User: The target is a bacterial GAF domain-containing protein, possibly just one domain of it: MQAAPKPINEAARLRSLSEYRILGTKPEKAFDNITRMASEICQSPIALISLVDEKRQWFKSKVGLEASETDRDISFCAHTILDSKPLVVEDALFHEKFRDNPLVQEEPHIRLYAGFPLENRHQSPHWNALRD

The starting design is a 69-residue minibinder: QLPDFKLGSLSIEVNEIAEKLKKAKSEEEKEEIRDFYSAVEILEKMGNVHVLANDQTSKKLKENLEKQQ

Structure prediction before any mutation:
Amino acid sequence: MQAAPKPINEAARLRSLSEYRILGTKPEKAFDNITRMASEICQSPIALISLVDEKRQWFKSKVGLEASETDRDISFCAHTILDSKPLVVEDALFHEKFRDNPLVQEEPHIRLYAGFPLENRHQSPHWNALRD
Amino acid sequence: QLPDFKLGSLSIEVNEIAEKLKKAKSEEEKEEIRDFYSAVEILEKMGNVHVLANDQTSKKLKENLEKQQ
Repeated sequence: MQAAPKPINEAARLRSLSEYRILGTKPEKAFDNITRMASEICQSPIALISLVDEKRQWFKSKVGLEASETDRDISFCAHTILDSKPLVVEDALFHEKFRDNPLVQEEPHIRLYAGFPLENRHQSPHWNALRD
Repeated sequence: QLPDFKLGSLSIEVNEIAEKLKKAKSEEEKEEIRDFYSAVEILEKMGNVHVLANDQTSKKLKENLEKQQ
């Protein structure tokens, strides 16, 4: 198992996360709608919105999973936040970073992971107009 | 390797929902639009949407992702 390093911007990232006051909050329709869309588009049994705190990964929204959080060191998404690119692990058993990961070797026995960035809203002028 | 269009499809659906919500006229509908934008902003800056499958479902998920082309 290879735990993800901290991103270069870790201090600023944690400050922004704290300022949104989102960790530990109740489920919200807006996030649950996004998670449901991801599950339906991908036909996926598990879909999550995750936030990487200093020591944990916390799920703001989840479909098909009972856990509300994991340790950050065993999370897949701690690797995803290192840059702005999607991360696809087609089979974690054959991936150098993840093959010995507890989430792979034990319950829930994860094999496939795909993390998706949302598209920049600046590509939709109507989107910006609605906010104003 | 999974096709990149799956990433675009998710982004397209989010934008299409935003287009439908901009037609909102009631205060309740306007609040939903504001909440949606706040969620998207948070996700763009610090959150990630993820799909996963275990040892019993990963083959089916891979097949489903490939069909979205």

Where do they meet?

Reply: The binder's strand, residues 48 to 53, pairs with target strands around I46 to S50 and R111 to F116. Its first two helices cover target residues including Y20, F31, I34 and I41, while its third lies by target C42 to S44. All structures and outcomes here are computed predictions, not assay results.

User: The first round makes binder mutations S11→I/M46→E/N48→I. S11 hydrogen-bonds to the backbone of target E119, M46 lies against target S16, L17 and Y20, and N48 pairs with target S50 and touches T80. In the model, does the complex tighten or loosen?

Reply: The modelled complex tightens, and this becomes the parent sequence. I48 keeps the backbone pairing and meets target C77, T80, I81, G115 and P117, a largely nonpolar patch that plausibly suits isoleucine. E46 adds a hydrogen bond to target S16, while I11 has no stable partner. No single mutation can be credited.

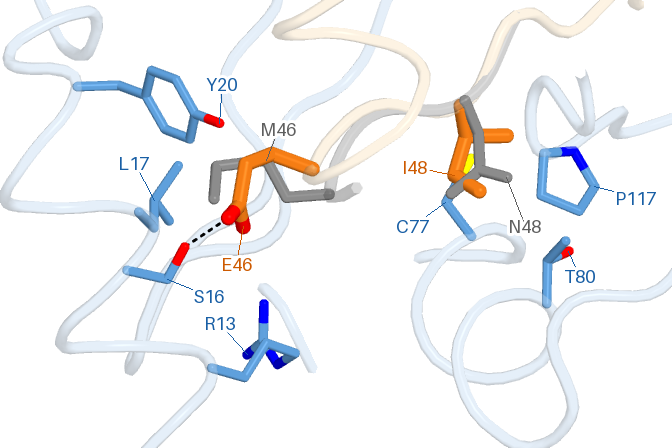
N48→I/M46→E near target S16, Y20, C77 and T80, with old side chains gray, new ones orange and target residues blue. Only one of the repeated predictions is pictured each time, with dashes for its possible hydrogen bonds; only those that persist from model to model count as bonds in the text.

User: How would you describe the impact of K45→M/V51→A/L52→I on binding? K45 touches target Y20, V51 meets target C42, S44 and A47, and L52 meets target I46, I110 and Y113.

Reply: Strongly negative, the prediction suggests, so the parent stays. No reliable bound arrangement emerges. Shrinking one strand side chain and moving its neighbor's branch point may spoil the fit.

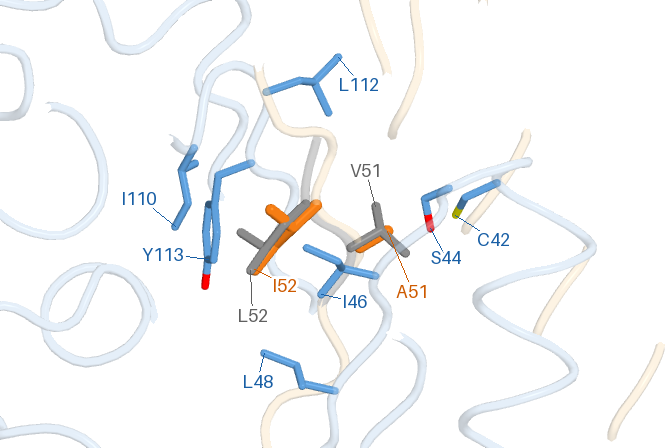
L52→I/V51→A beside target C42, I46 and Y113.

User: Which way does predicted affinity move with V51→M/N54→Y? V51 sits by target C42, S44 and A47, and N54 only grazes target P108 to R111.

Reply: Sharply downward in the model. M51 reaches target F116 and Y54 settles against target P45 and I46, but binder D55 loses its backbone bond to target H109. The tyrosine may pull the strand's end out of place.

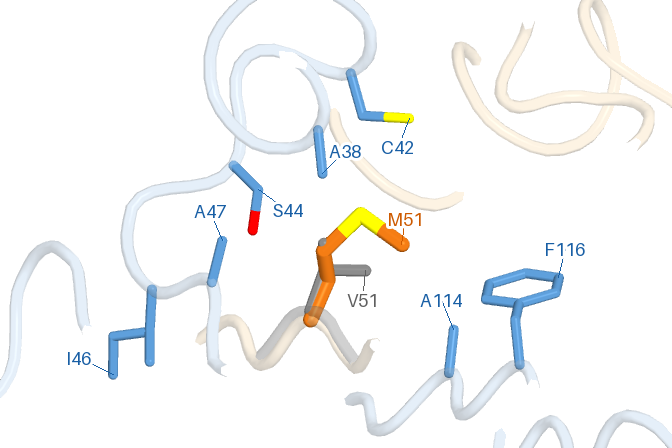
V51→M among target C42, A47 and F116.

User: Next is L10→F/L52→F/L61→I. L10 touches target I41, L52 target I46, I110 and Y113, and L61 target C42, S44 and L112. Tighter or looser?

Reply: The computed complex is much looser. F10 adds target I34, M37 and A38, and F52 adds target L48, but I61 loses target C42 and L112. Isoleucine's shape may seat the third helix poorly.

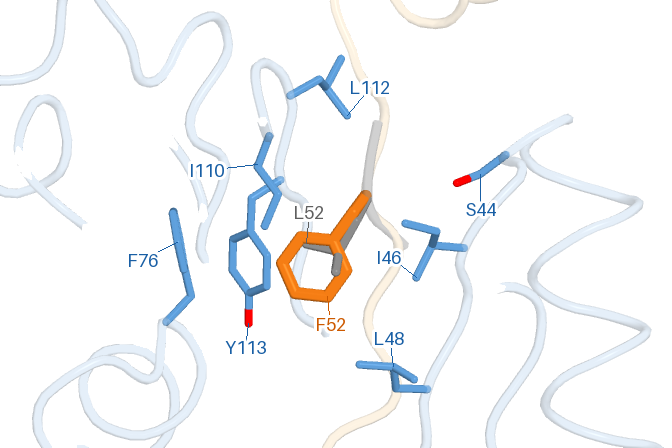
L52→F near target I46, L48 and Y113.

User: What is the impact of E32→V/H50→F/V51→N? E32 forms a salt bridge with target K29. H50 touches target L48, C77 and Y113 and hydrogen-bonds to S50, while V51 faces target C42, S44 and A47.

Reply: Very negative for predicted binding, and the model cannot place the binder with confidence. Valine cannot make the salt bridge, phenylalanine cannot make the side-chain hydrogen bond, and asparagine may be costly to bury.

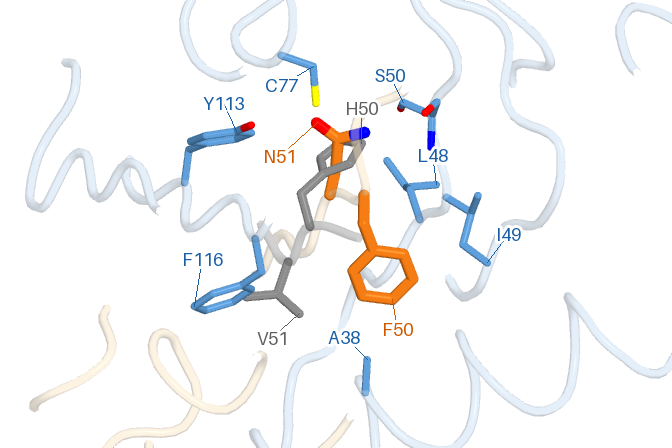
H50→F/V51→N laid onto the earlier design's pose, near target L48, S50 and Y113.

User: Where does affinity go with I48→E/H50→Y? I48 covers the target patch around I81, and H50 bonds to target S50.

Reply: Far downward, by prediction. E48 loses target I81, G115 and P117, and Y50 hydrogen-bonds to target Q57 instead of S50. A charge probably suits that greasy patch badly, though either mutation could be responsible.

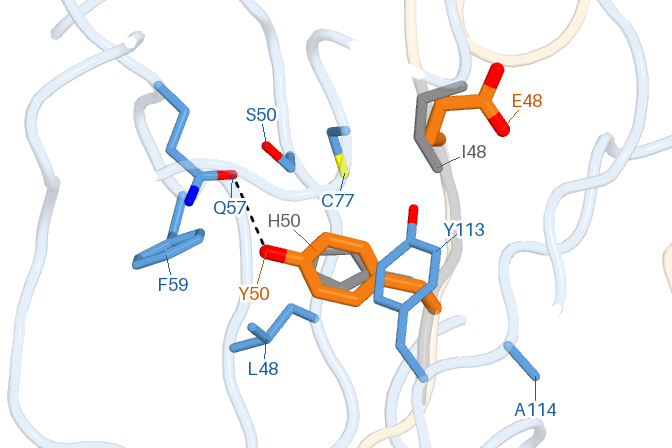
H50→Y/I48→E near target S50, Q57 and C77.

User: Does Q1→W/E44→R tighten or loosen the model? Q1 has no lasting contact, while E44 touches target N120 and hydrogen-bonds to Q123.

Reply: It loosens the modelled complex. W1 finds target V88, and R44 moves to target W127, giving up the hydrogen bond. A positive charge may be unwelcome near target R121 and R131.

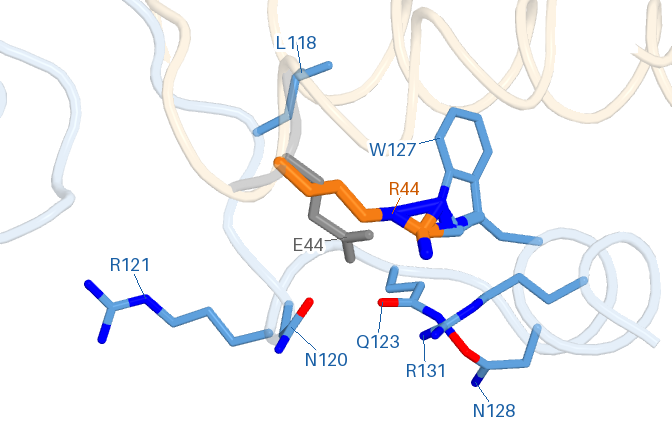
E44→R near target R121, Q123, W127 and R131.

User: How about the impact of D55→M/L61→F? D55 bonds to target H109 through the backbone and touches R111, and L61 rests on target C42, S44 and L112.

Reply: Binding is expected to suffer heavily. M55 keeps its contacts, but F61, like isoleucine earlier, loses target C42 and L112. Binder K62 and N64 also lose polar links to the target, suggesting a displaced third helix.

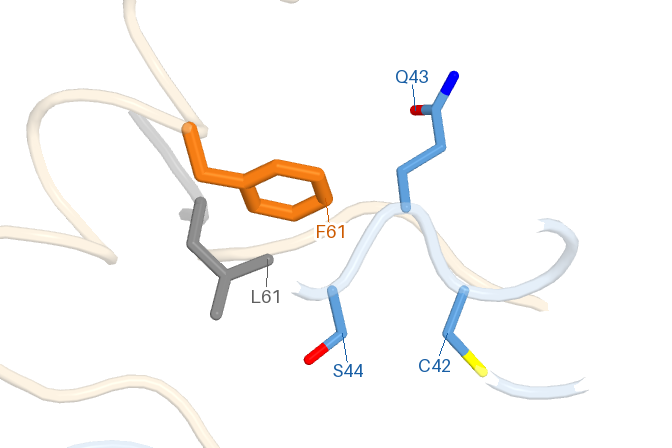
L61→F by target C42, Q43 and S44, with the old binder laid onto the new pose.

User: Which direction does affinity take with A39→N/A53→Q? A39 lies against target A30 and F31, and A53 pairs by its backbone with target R111 and L112.

Reply: The prediction falls steeply. N39 hydrogen-bonds to target E28 and Q53 touches target S44 and L112, but the salt bridge from binder E32 to target K29 disappears. Larger polar groups may crowd spots where alanine fits.

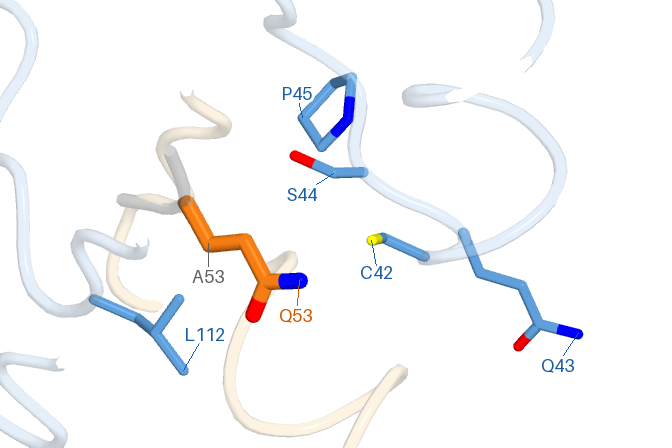
A53→Q near target S44, P45 and L112.

User: Does L10→F/H50→W tighten or loosen things? L10 touches target I41, and H50 pairs with target L48 and bonds to S50.

Reply: It greatly loosens the predicted complex. F10 again spreads over target I34 to I41. W50 switches its backbone pairing to target F116 and faces A38 and L118, suggesting that the bulky ring forces the strand to rearrange.

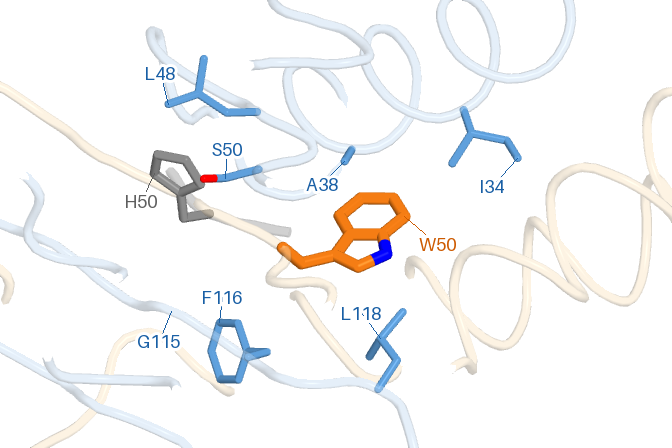
H50→W with target A38, L48, F116 and L118.

User: How would you describe the impact of V14→M/V51→L? V14 touches target W127, and V51 meets target C42, S44 and A47.

Reply: Positive in the prediction, making this the parent sequence. M14 shifts to target L130, and L51 keeps valine's contacts while reaching target F116. Leucine may fill the space better, but methionine at 51 also reached F116 in a poorer design, so that contact alone guarantees nothing.

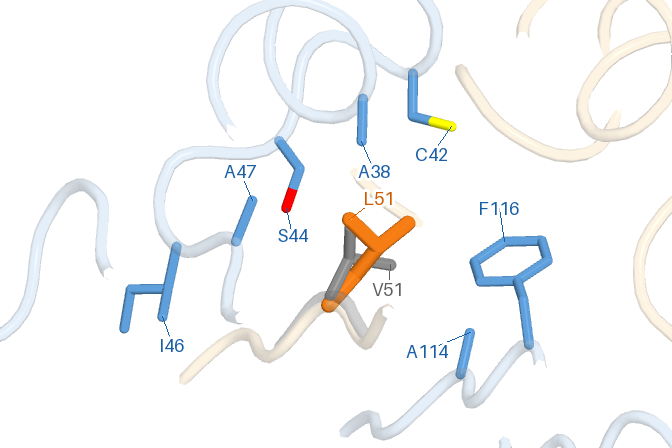
V51→L among target C42, A47 and F116.

User: Which way does affinity move with S9→L/N54→S? S9 touches target I41, and N54 just brushes target P108 to R111.

Reply: Predicted affinity drops a long way. Both positions keep their partners, so their own contacts don't explain it. Elsewhere, binder E41 loses its hydrogen bond to target Y20, and binder L65 leaves target C42.

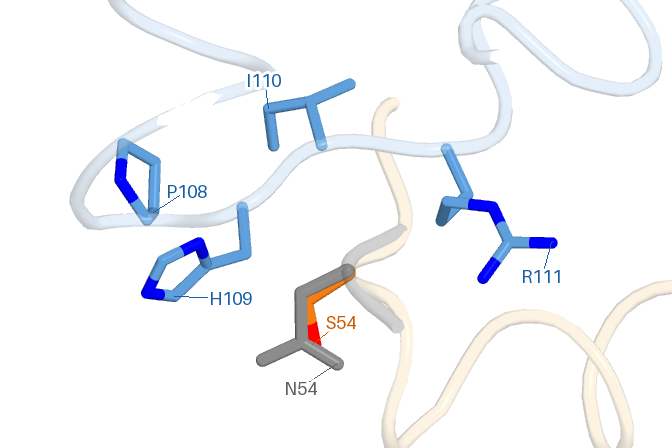
N54→S beside target P108, H109, I110 and R111.

User: Is the complex tighter or looser with T57→F/L65→Y? T57 rests on target P45 and L65 on target C42.

Reply: Much looser, as modelled. F57 stays on target P45, but Y65 finds no steady partner, and binder L61 and K62 both leave target L112. The rings may be too large for the third helix to sit closely.

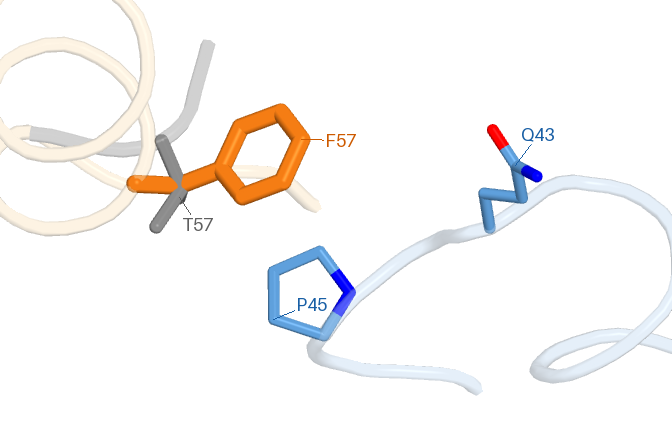
T57→F near target Q43 and P45.

User: What impact does E44→Y/I48→L have? E44 now touches target W127 and forms a salt bridge with R131, while I48 covers target C77, T80, I81, G115 and P117.

Reply: A large negative one on predicted binding. Y44 trades the salt bridge for contact with target L118 and H122, and L48 loses target G115. The missing charge or the altered branching could be the cause.

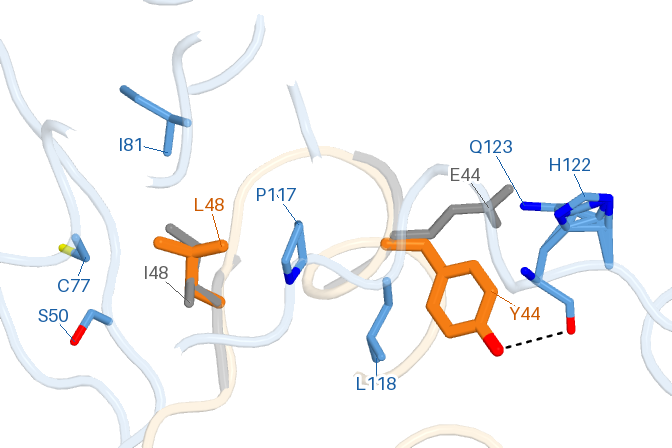
I48→L/E44→Y near target I81, P117, L118 and H122.

User: Where does affinity head with L43→F/N64→L? L43 nestles among target F31, I34, I49 and L118, and N64 hydrogen-bonds to the backbone of target Q43.

Reply: Steeply down in the prediction, with no trustworthy pose. Phenylalanine may overfill that hydrophobic pocket, and leucine's side chain cannot supply the hydrogen bond.

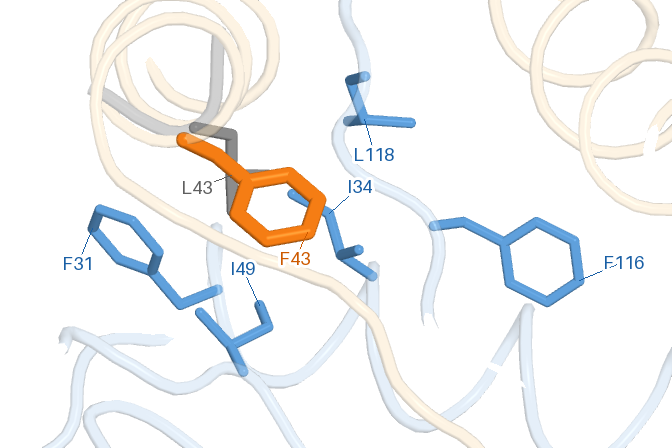
L43→F with target F31, I34, I49 and L118.

User: Does P3→A/K62→L tighten or loosen the complex? P3 has no consistent contact, while K62 forms a salt bridge with target E90 and touches L112.

Reply: It tightens the computed complex and becomes the parent sequence. A3 reaches target F116, L62 lies against target E90 and L112, and binder L2 gains target V88 and E90. The salt bridge thus looks dispensable, perhaps because nonpolar contact and a freer N-terminus compensate.

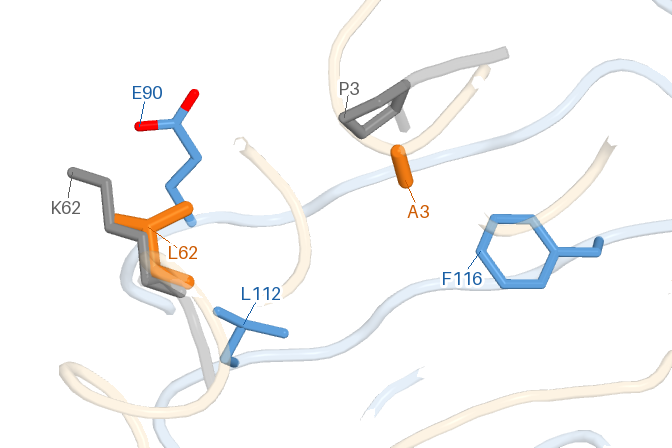
K62→L/P3→A near target E90, L112 and F116.

User: How would you rate the impact of E46→M/L61→M? E46 hydrogen-bonds to target S16 and touches L17 and Y20, and L61 meets target C42, S44 and L112.

Reply: Strongly negative, according to the model. M46 reaches the target's L51 but loses the hydrogen bond. M61 loses target C42, as isoleucine and phenylalanine did, which hints that leucine's shape matters here.

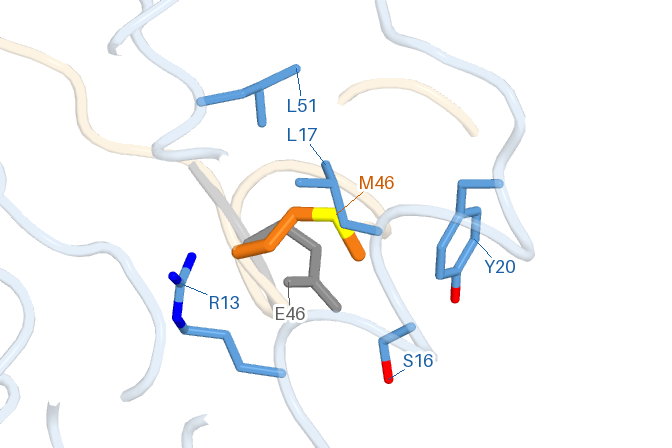
E46→M near target S16, L17, Y20 and L51.

User: Which direction does affinity move with D4→Y/L62→P? D4 has no regular partner, and L62 touches target E90 and L112.

Reply: Far downward, as computed. Y4 meets target V88, but P62 has no stable contact, and binder L2 and A3 lose theirs. Proline lacks a backbone NH and probably disrupts the third helix.

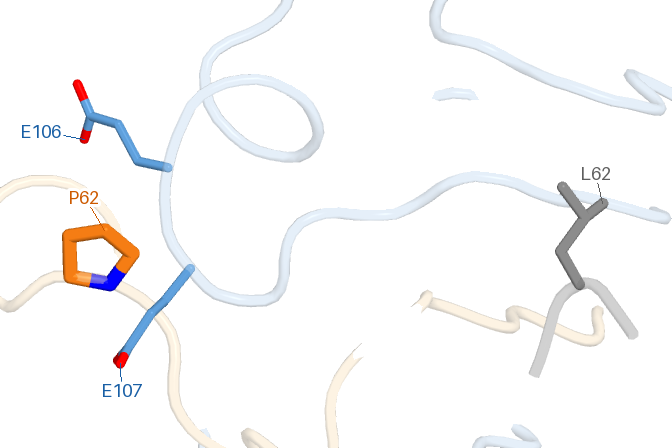
L62→P with target E106 and E107, the old binder laid onto the new pose.

User: Does E44→D/L51→Y/L52→Y tighten or loosen it? E44 now touches target L118 and hydrogen-bonds to H122. L51 meets target C42, S44, A47, A114 and F116, and L52 meets target I46, L48, I110 and Y113.

Reply: The predicted complex loosens greatly. D44 keeps the hydrogen bond but loses target L118, while Y51 adds target L112 and Y52 adds target F76. Binder L2 loses its contacts. The tyrosines may wedge the partners apart, though the local contacts don't show this.

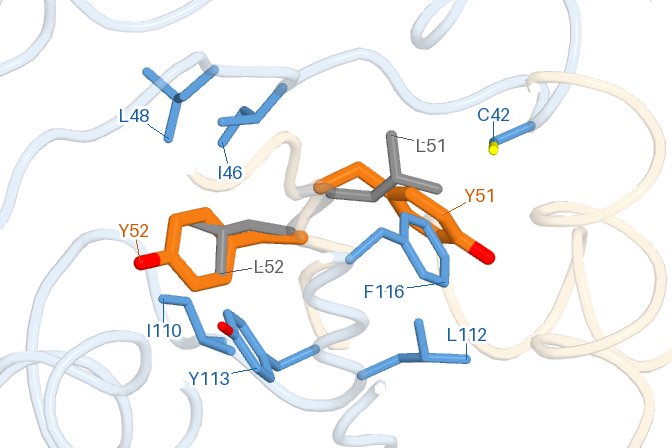
L51→Y/L52→Y among target C42, I46, L112 and Y113.

User: Which design is best overall?

Reply: The one carrying P3→A/S11→I/V14→M/M46→E/N48→I/V51→L/K62→L, which is predicted to bind far better than the start, with a confidently modelled interface.

Its sequence is: QLADFKLGSLIIEMNEIAEKLKKAKSEEEKEEIRDFYSAVEILEKEGIVHLLANDQTSKKLLENLEKQQ

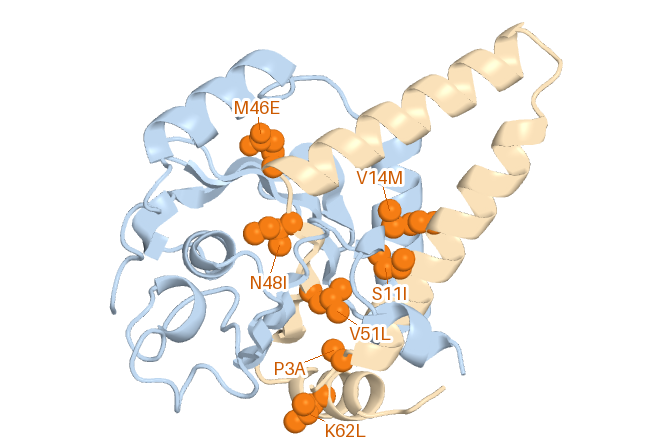
The whole final complex, with the target pale blue, the binder pale orange and side chains that differ from the start as orange spheres.

User: What does this target want from a binder?

Reply: The predictions favor a strand at binder positions 48 to 53, paired with target strands on both edges. It does best with isoleucine at 48 for the patch around target I81, histidine at 50 bonding to target S50, leucines at 51 and 52, and alanine at 53.

On the binder's helices, they favor nonpolar L10, M14 and L43 against the target surface around I34, I41 and L118, a small residue at 39, and leucines at 61, 62 and 65 by target C42 and L112. Polar anchors come from binder E32, E44, E46 and N64, which meet target K29, H122, S16 and Q43 respectively.

They disfavor large aromatic rings in the strand or third helix, a charge at 48, proline at 62, and replacing L61. Since mutations always came in groups, each preference is an inference, and extra contacts alone often fail to improve predicted binding.